Mutating a minibinder against a bacterial thioesterase

The starting design is a 71-residue minibinder that lays its third strand along a strand of its target, a bacterial thioesterase, and rests its first helix against a neighbouring target helix.

Target: MSLLKINLTDPVQLSSYRVLYGDTDAGGVVYNANYLRFFELGRSDFMREHVCSYRQIEERGFILPVVESYLRFKAPARYDDLITIKTSMQQISAFSWRFNHHILKSEGNKLLVKGFTIHASVNMTGKLAKLPSDIIELLNLASFPPLCD

Starting design: GIVEFDLEARFPDGRVVPGHFRYDLNGPPWEGELHYRVALENLVSFDEYYAAVDDILRRGAALYDAAKAAQ

In silico complex, binder last:
């Protein structure tokens, strides 16, 4: 029984990354915590392409800390693997968004890791706050892809 | 079988980041699930979050190794 389905919905952002020695343990396998950094790479690319950069959000007085994350490890990535990070996003509430990720070995599209992160919007004092309406509008557009043209 | 561990990273100011591990001892050591959920009163920066996850994973790997050796 599959209790966690981590589906990707359009738009899906693609990011590529070549695994470095610094990402791996002594056995040459990517250290599991580093997959969250690969999620971050994909999430940052998604935001930059479809919404705006995290730097721009921070300049407006907001941050988006992680309130939940989940990783399901299926197969290891190793030094010098080229990986593809697929990222999509959905709004959870007025103050939170979930980014879904698949990480694949680019050769053969073998699934390595899937997971998600959930982020809440807060102001600089750490309290929940709505993002500015222009940013919310872009997030909404990126969460529910339009019908095919 | 299946083994599960609950660990937490604690910061000097009292904030905590918990992690939940679920592994199958009969499977490869890289195959498993990790789940982290941070209460709003415990919010941390990205750098703090990654450091907490790294700490929890290192301790979790040691627990996995011990459970595997006792099998």

Binder residues 32, 34, 36 and 38 make backbone hydrogen bonds with target F73, L71, S69 and V67, while the binder helix covers the surface around target L36. All structures and binding outcomes here are computer predictions, not measurements.

Each variant is built on and compared with the reference, the best design so far. Residues belong to the binder unless marked as the target's.

1. Y36, on the binder strand, pairs through its backbone with target S69. Is the predicted effect of Y36M on affinity positive, negative, or null? Strongly positive, and this variant becomes the reference. M36 keeps the same backbone bond, so the contacts do not explain the gain. A flexible methionine may fit between the proteins more easily than a bulky ring.

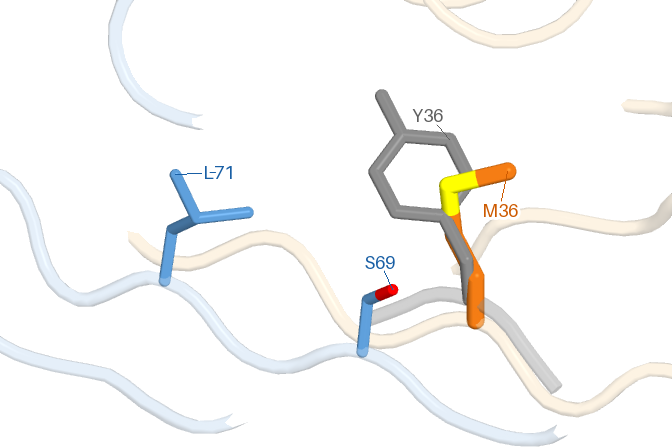
Y36M beside target S69 and L71, with the old side chain gray, the new one orange and target residues blue. Each close-up shows one of several predicted models, with close polar atoms joined by dashes; a bond that most other predictions lack is treated as absent in the text.

2. R37, next along the strand, lies against target E68 and forms a salt bridge with it. Is R37H likely to make the binder stickier? No, likely about the same, so the reference stays. H37 still touches target E68, and a hydrogen bond may compensate for the lost salt bridge.

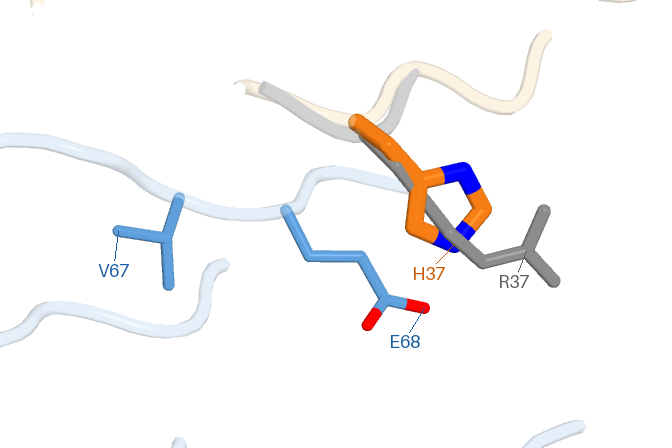
R37H beside target V67 and E68.

3. In the loop before the strand, W30 rests on target A75 and P76 and hydrogen-bonds to the backbone of target K74, a residue E31 also touches. Does combining W30V and E31W raise predicted binding? It lowers it, and both are dropped. V30 reaches only target P76, while W31 lies against target R72 and K74. The smaller footprint at position 30 is a plausible cause, though neither mutation is tested alone.

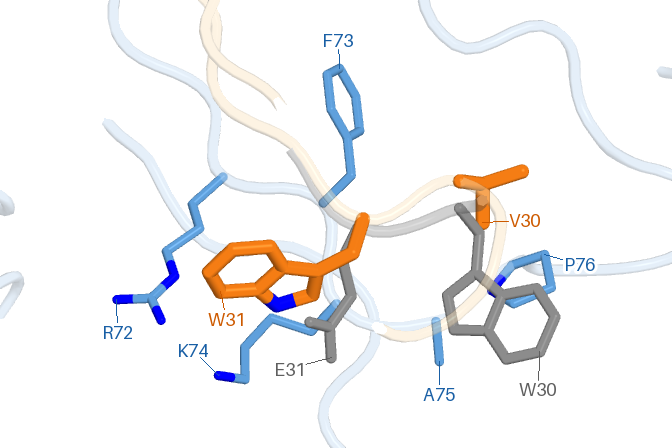
W30V and E31W beside target residues R72 through P76.

4. Y50, on the helix, contacts target L36, R37 and E40, hydrogen-bonding to the last. What binding outcome is expected for Y50V? Improved binding, giving a new reference. V50 sits against target A33, L36 and R37. F46 now reaches target L36 and E40, and D47 forms a salt bridge with target R37, although L34 loses its packing against target L71. The smaller side chain probably lets the helix settle more snugly.

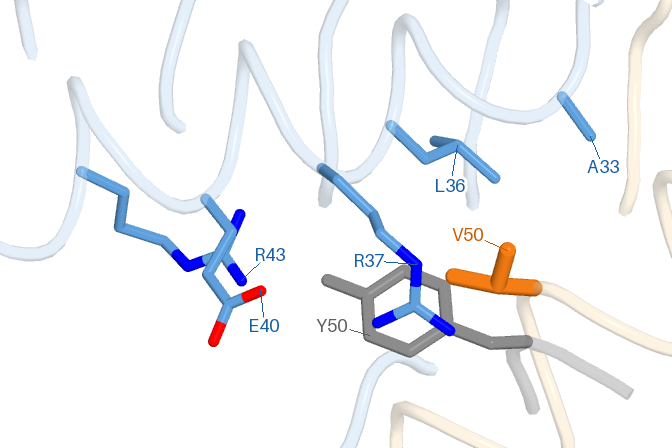
Y50V among target A33, L36, R37, E40 and R43.

5. Loop residue G27 has no lasting target contact, while helix residue V53 leans on target A33 and L36. Is G27K with V53A predicted to be beneficial, detrimental, or neutral? Beneficial, and both join the reference. K27 finds no regular partner, and A53 only grazes the target. Y49 gains a hydrogen bond to the backbone of target S69, and F46 trades target V66 for target R37. Less bulk may again reseat the helix, but neither mutation can be credited separately.

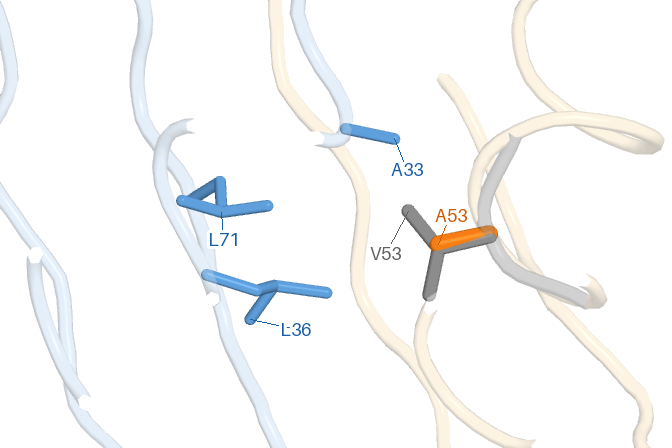
V53A beside target A33, L36 and L71.

6. Y49, on the helix, contacts target L36, V66 and S69, hydrogen-bonding to that serine's side chain and backbone. What does Y49F do to the modelled interaction? Nothing notable, and the reference stands. F49 keeps the packing without the hydrogen bonds, and F46 loses target R37. The ring seems to matter more than its hydroxyl.

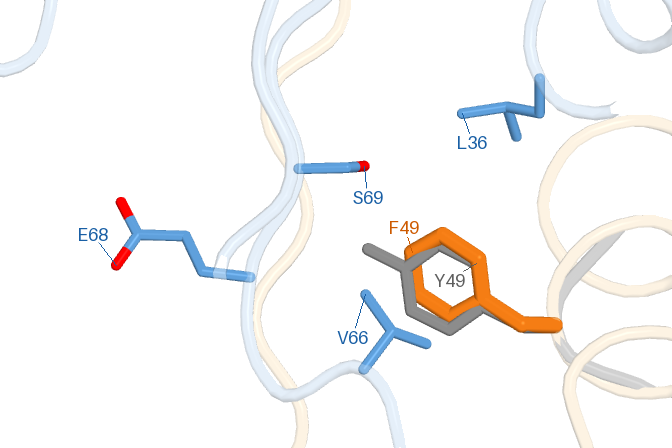
Y49F among target L36, V66, E68 and S69.

7. Strand residue E33 lies against target Y70 and hydrogen-bonds to it. Is the computed effect of E33Q on affinity positive, negative, or null? Essentially null, so E33 stays. Glutamine makes the same contacts, suggesting that the negative charge is dispensable.

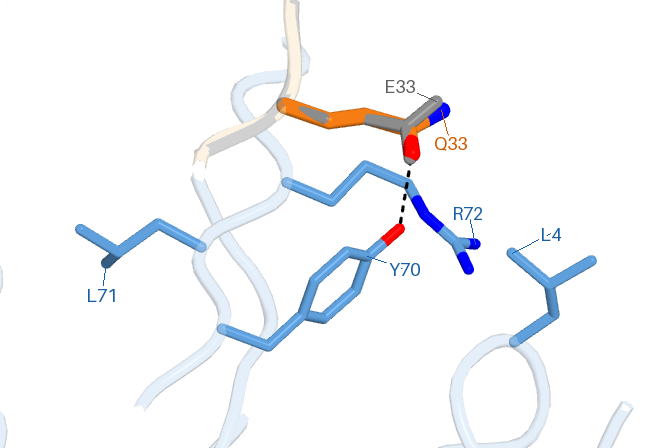
E33Q beside target L4, Y70, L71 and R72.

8. Strand residue G32 pairs with the backbone of target F73, and helix residue D47 forms a salt bridge with target R37. Are G32S and D47S likely to make the binder stickier? No, likely unchanged, and neither is kept. S32 preserves the pairing, while S47 and F46 both lose target R37. A new salt bridge between E31 and target K74 may offset this.

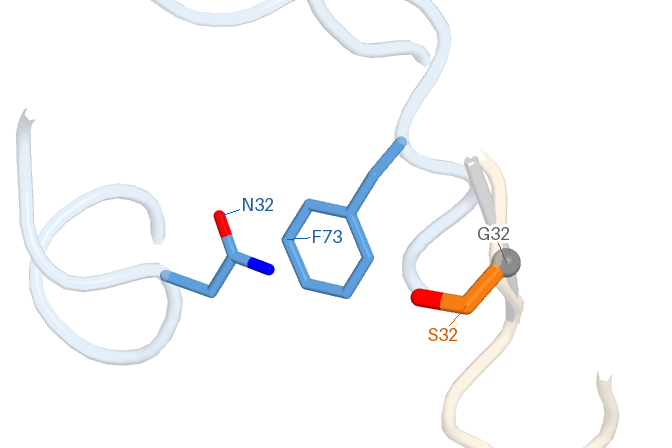
G32S beside target N32 and F73.

9. G32 bonds to the backbone of target F73, while H35, on the same strand, touches target Y70 and hydrogen-bonds to target E68. Do G32F and H35L raise predicted binding? They don't; binding is flat and the reference stays. F32 adds packing against target F73, and L35 touches both old partners without the hydrogen bond. W30 loses target A75, and K27 nears the like-charged target K74. Gains and losses may cancel.

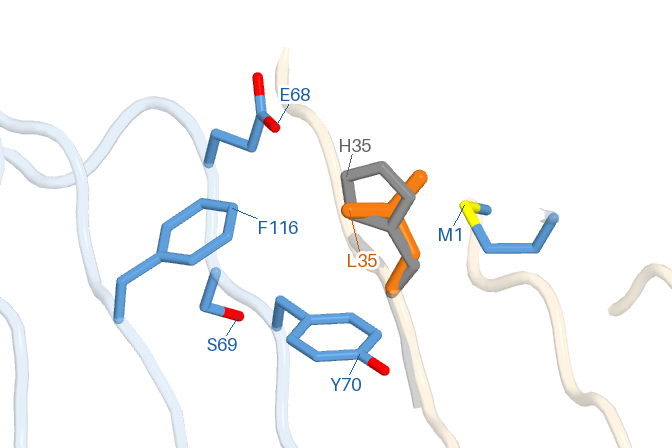
H35L among target M1, E68, S69, Y70 and F116.

10. Loop residue W30 rests on target A75 and P76. What binding outcome is expected for W30H? About unchanged binding, so W30 stays. Histidine keeps both contacts, suggesting that a smaller flat ring can cover this patch.

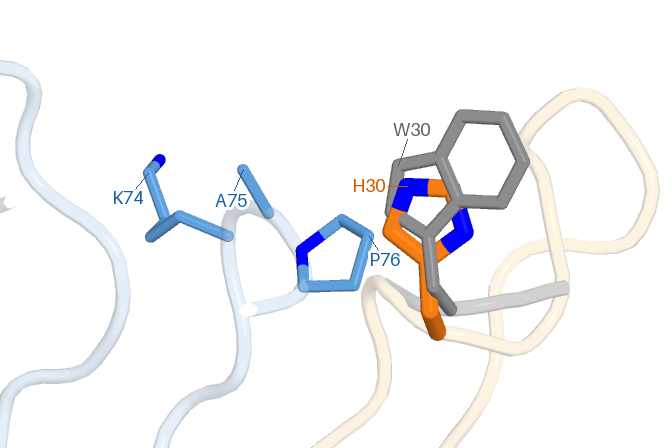
W30H beside target K74, A75 and P76.

11. Strand residues G32 and M36 pair with the backbones of target F73 and S69. Is G32H with M36F predicted to be beneficial, detrimental, or neutral? Severely detrimental, and both are discarded. The backbone bonds survive and H32 adds packing against target F73, so the contacts offer no explanation. Suspicion falls on F36, without proof: position 32 has already accepted a ring, whereas removing one from position 36 helped greatly.

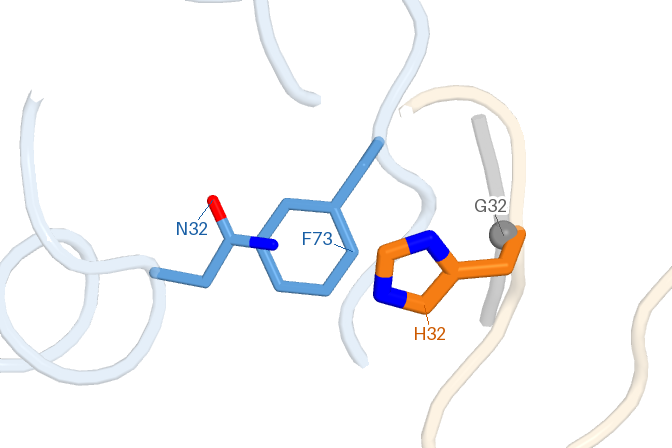
G32H beside target N32 and F73.

12. Strand residue L34 pairs with target L71, and helix residue L57 contacts target N32, A33 and F73. What do L34K and L57Y do to the modelled interaction? Little; it holds, as does the reference. K34 keeps the backbone bond and reaches target F73, and Y57 retains leucine's partners. W30 gains a hydrogen bond with target N32, while V50 loses target A33. Both sites appear accommodating.

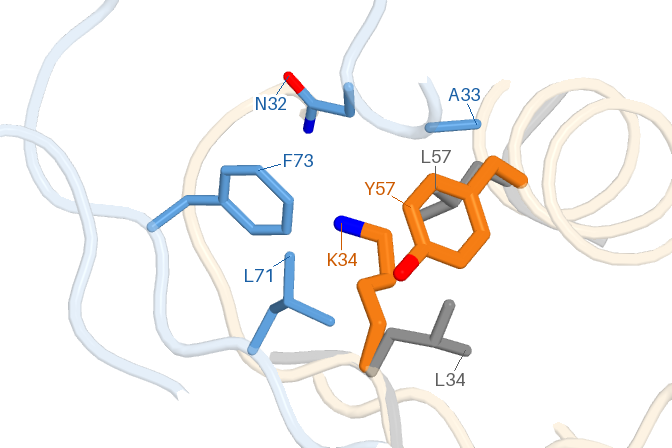
L57Y and L34K among target N32, A33, L71 and F73.

13. Along the strand, L34 bonds to the backbone of target L71, and R37 makes its salt bridge with target E68. Is the predicted effect of L34M with R37K positive, negative, or null? Roughly null, so neither is kept. M34 maintains the pairing, K37 touches target E68 without a salt bridge, and V50 loses target A33. The bridge again looks optional.

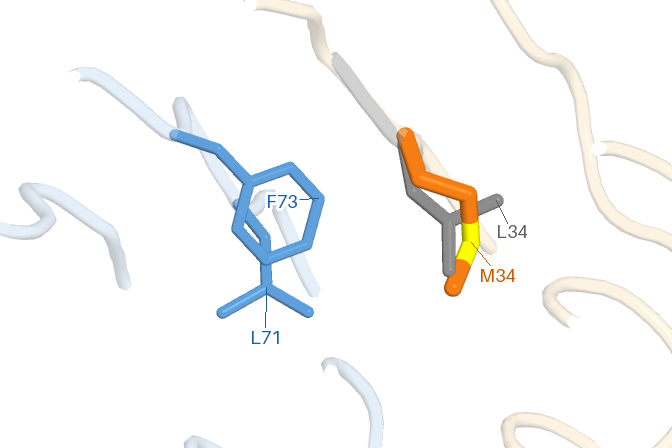
L34M beside target L71 and F73.

14. R37 offers target E68 both packing and an opposite charge. Is R37L likely to make the binder stickier? No, likely much the same, and R37 remains. Leucine keeps only the packing, which suggests that simple contact suffices at this strand position.

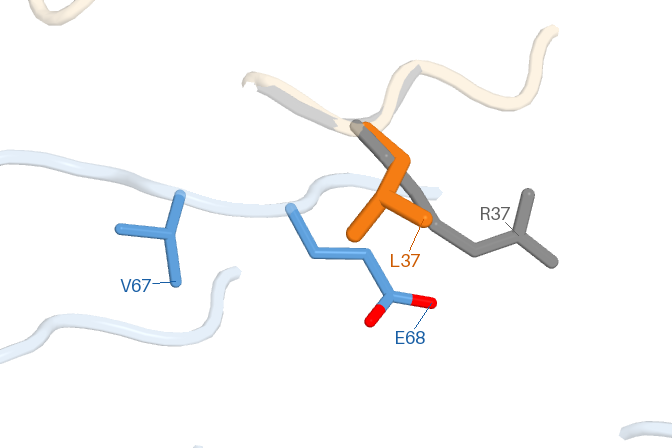
R37L beside target V67 and E68.

15. Loop residue E31 touches target K74, and helix residue R58 lies against target Y31. Do E31Q and R58N raise computed binding? They don't; it stays level, and the reference is retained. Q31 adds a hydrogen bond to the backbone of target K74, while the shorter N58 loses regular contact. These effects may be small or may balance.

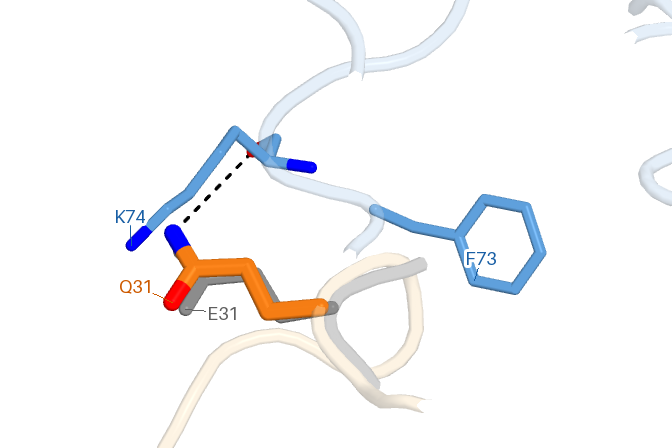
E31Q beside target F73 and K74.

16. Strand residue H35 contacts target E68 and Y70, hydrogen-bonding to the glutamate. What binding outcome is expected for H35L alone? Essentially unchanged binding, so H35 stays. L35 touches both residues plus target M1, while V38 loses its packing against target V67. The histidine's hydrogen bond appears replaceable.

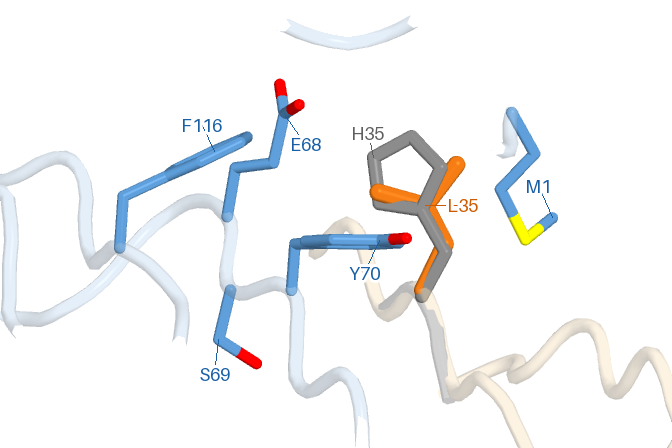
H35L with target M1, E68, S69, Y70 and F116.

17. G32 meets target F73 only through the strand backbone. Is G32M predicted to be beneficial, detrimental, or neutral? Neutral, and it is not adopted. M32 keeps the bond and leans on target F73 as L57 loses contact with it, so one nonpolar contact may simply replace another.

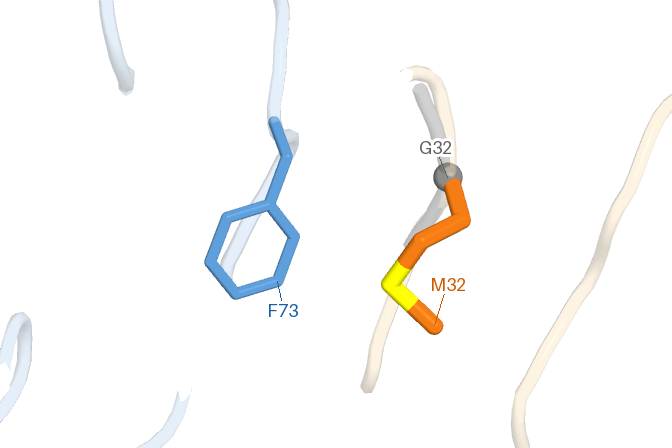
G32M beside target F73.

18. Helix residue Y49 nestles against target L36 and V66 and hydrogen-bonds to target S69. What does Y49R do to the modelled interaction? It loosens it, so Y49 stays. R49 keeps target V66 and the side-chain bond to target S69, but loses target L36 and the bond to the serine's backbone. It also lies near target R43, while K27 approaches target K74, and A53 replaces D54 against target A33. Lost ring packing and repulsion between positive charges are likely causes.

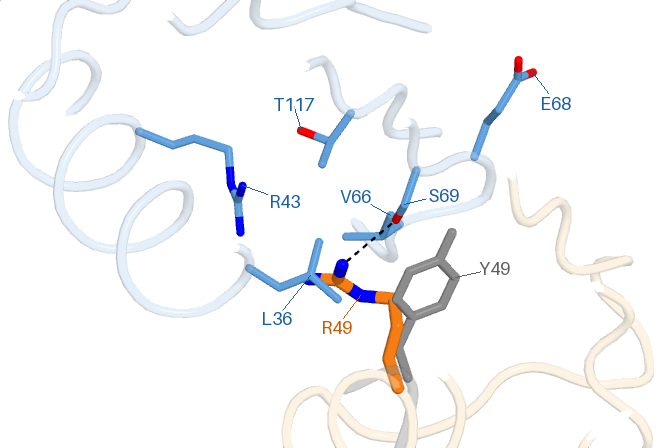
Y49R among target L36, R43, V66, E68, S69 and T117.

19. Y23, on the second strand, only brushes target N32. Is the predicted effect of Y23R on affinity positive, negative, or null? About null, and the reference stands. R23 makes the same glancing contact, probably too peripheral to matter much.

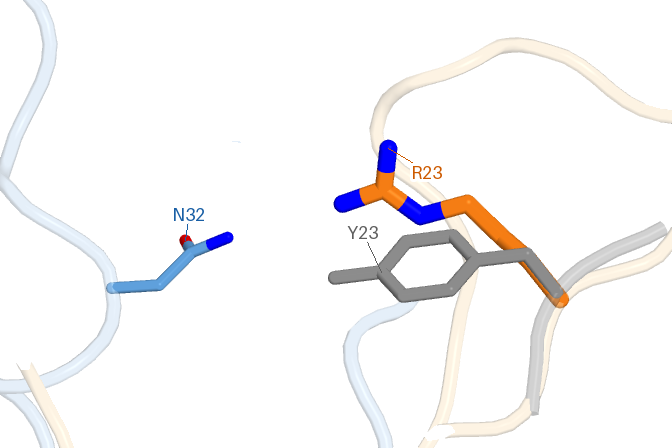
Y23R beside target N32.

The best design overall is variant 5, which carries G27K, Y36M, Y50V and V53A. It is predicted to bind far better than the start, and its interface is modelled with confidence.

Final design: GIVEFDLEARFPDGRVVPGHFRYDLNKPPWEGELHMRVALENLVSFDEYVAAADDILRRGAALYDAAKAAQ

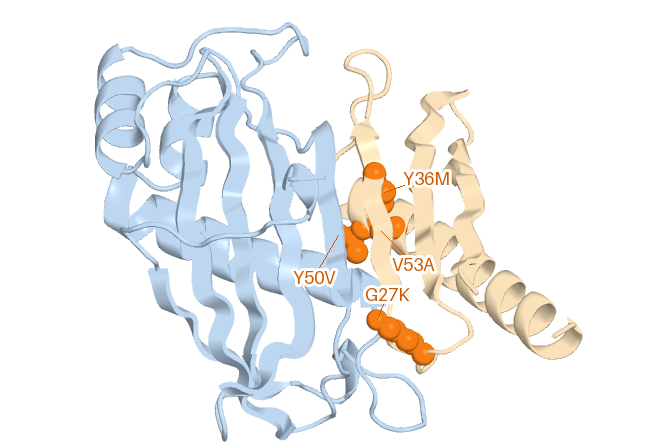
The final complex, with the target pale blue, the binder pale orange and side chains that differ from the start as orange spheres.

The predictions favor a binder that pairs positions 32, 34, 36 and 38 with the target strand from V67 to F73. Side chains at 32, 33, 34, 35 and 37 show some freedom, and the salt bridge to target E68 seems unnecessary. Position 36 is more selective, preferring flexible methionine to tyrosine and probably to phenylalanine.

On the helix, the predictions favor an aromatic ring at 49 against target L36 and V66, and compact valine at 50, with F46 and L57 packing on either side. Alanine at 53 is favored in combination with lysine at 27. In the loop, a ring at 30, either tryptophan or histidine, covers target A75 and P76. The changes to avoid are bulky rings at 36 and 50, arginine at 49 near target R43, and valine at 30 combined with tryptophan at 31.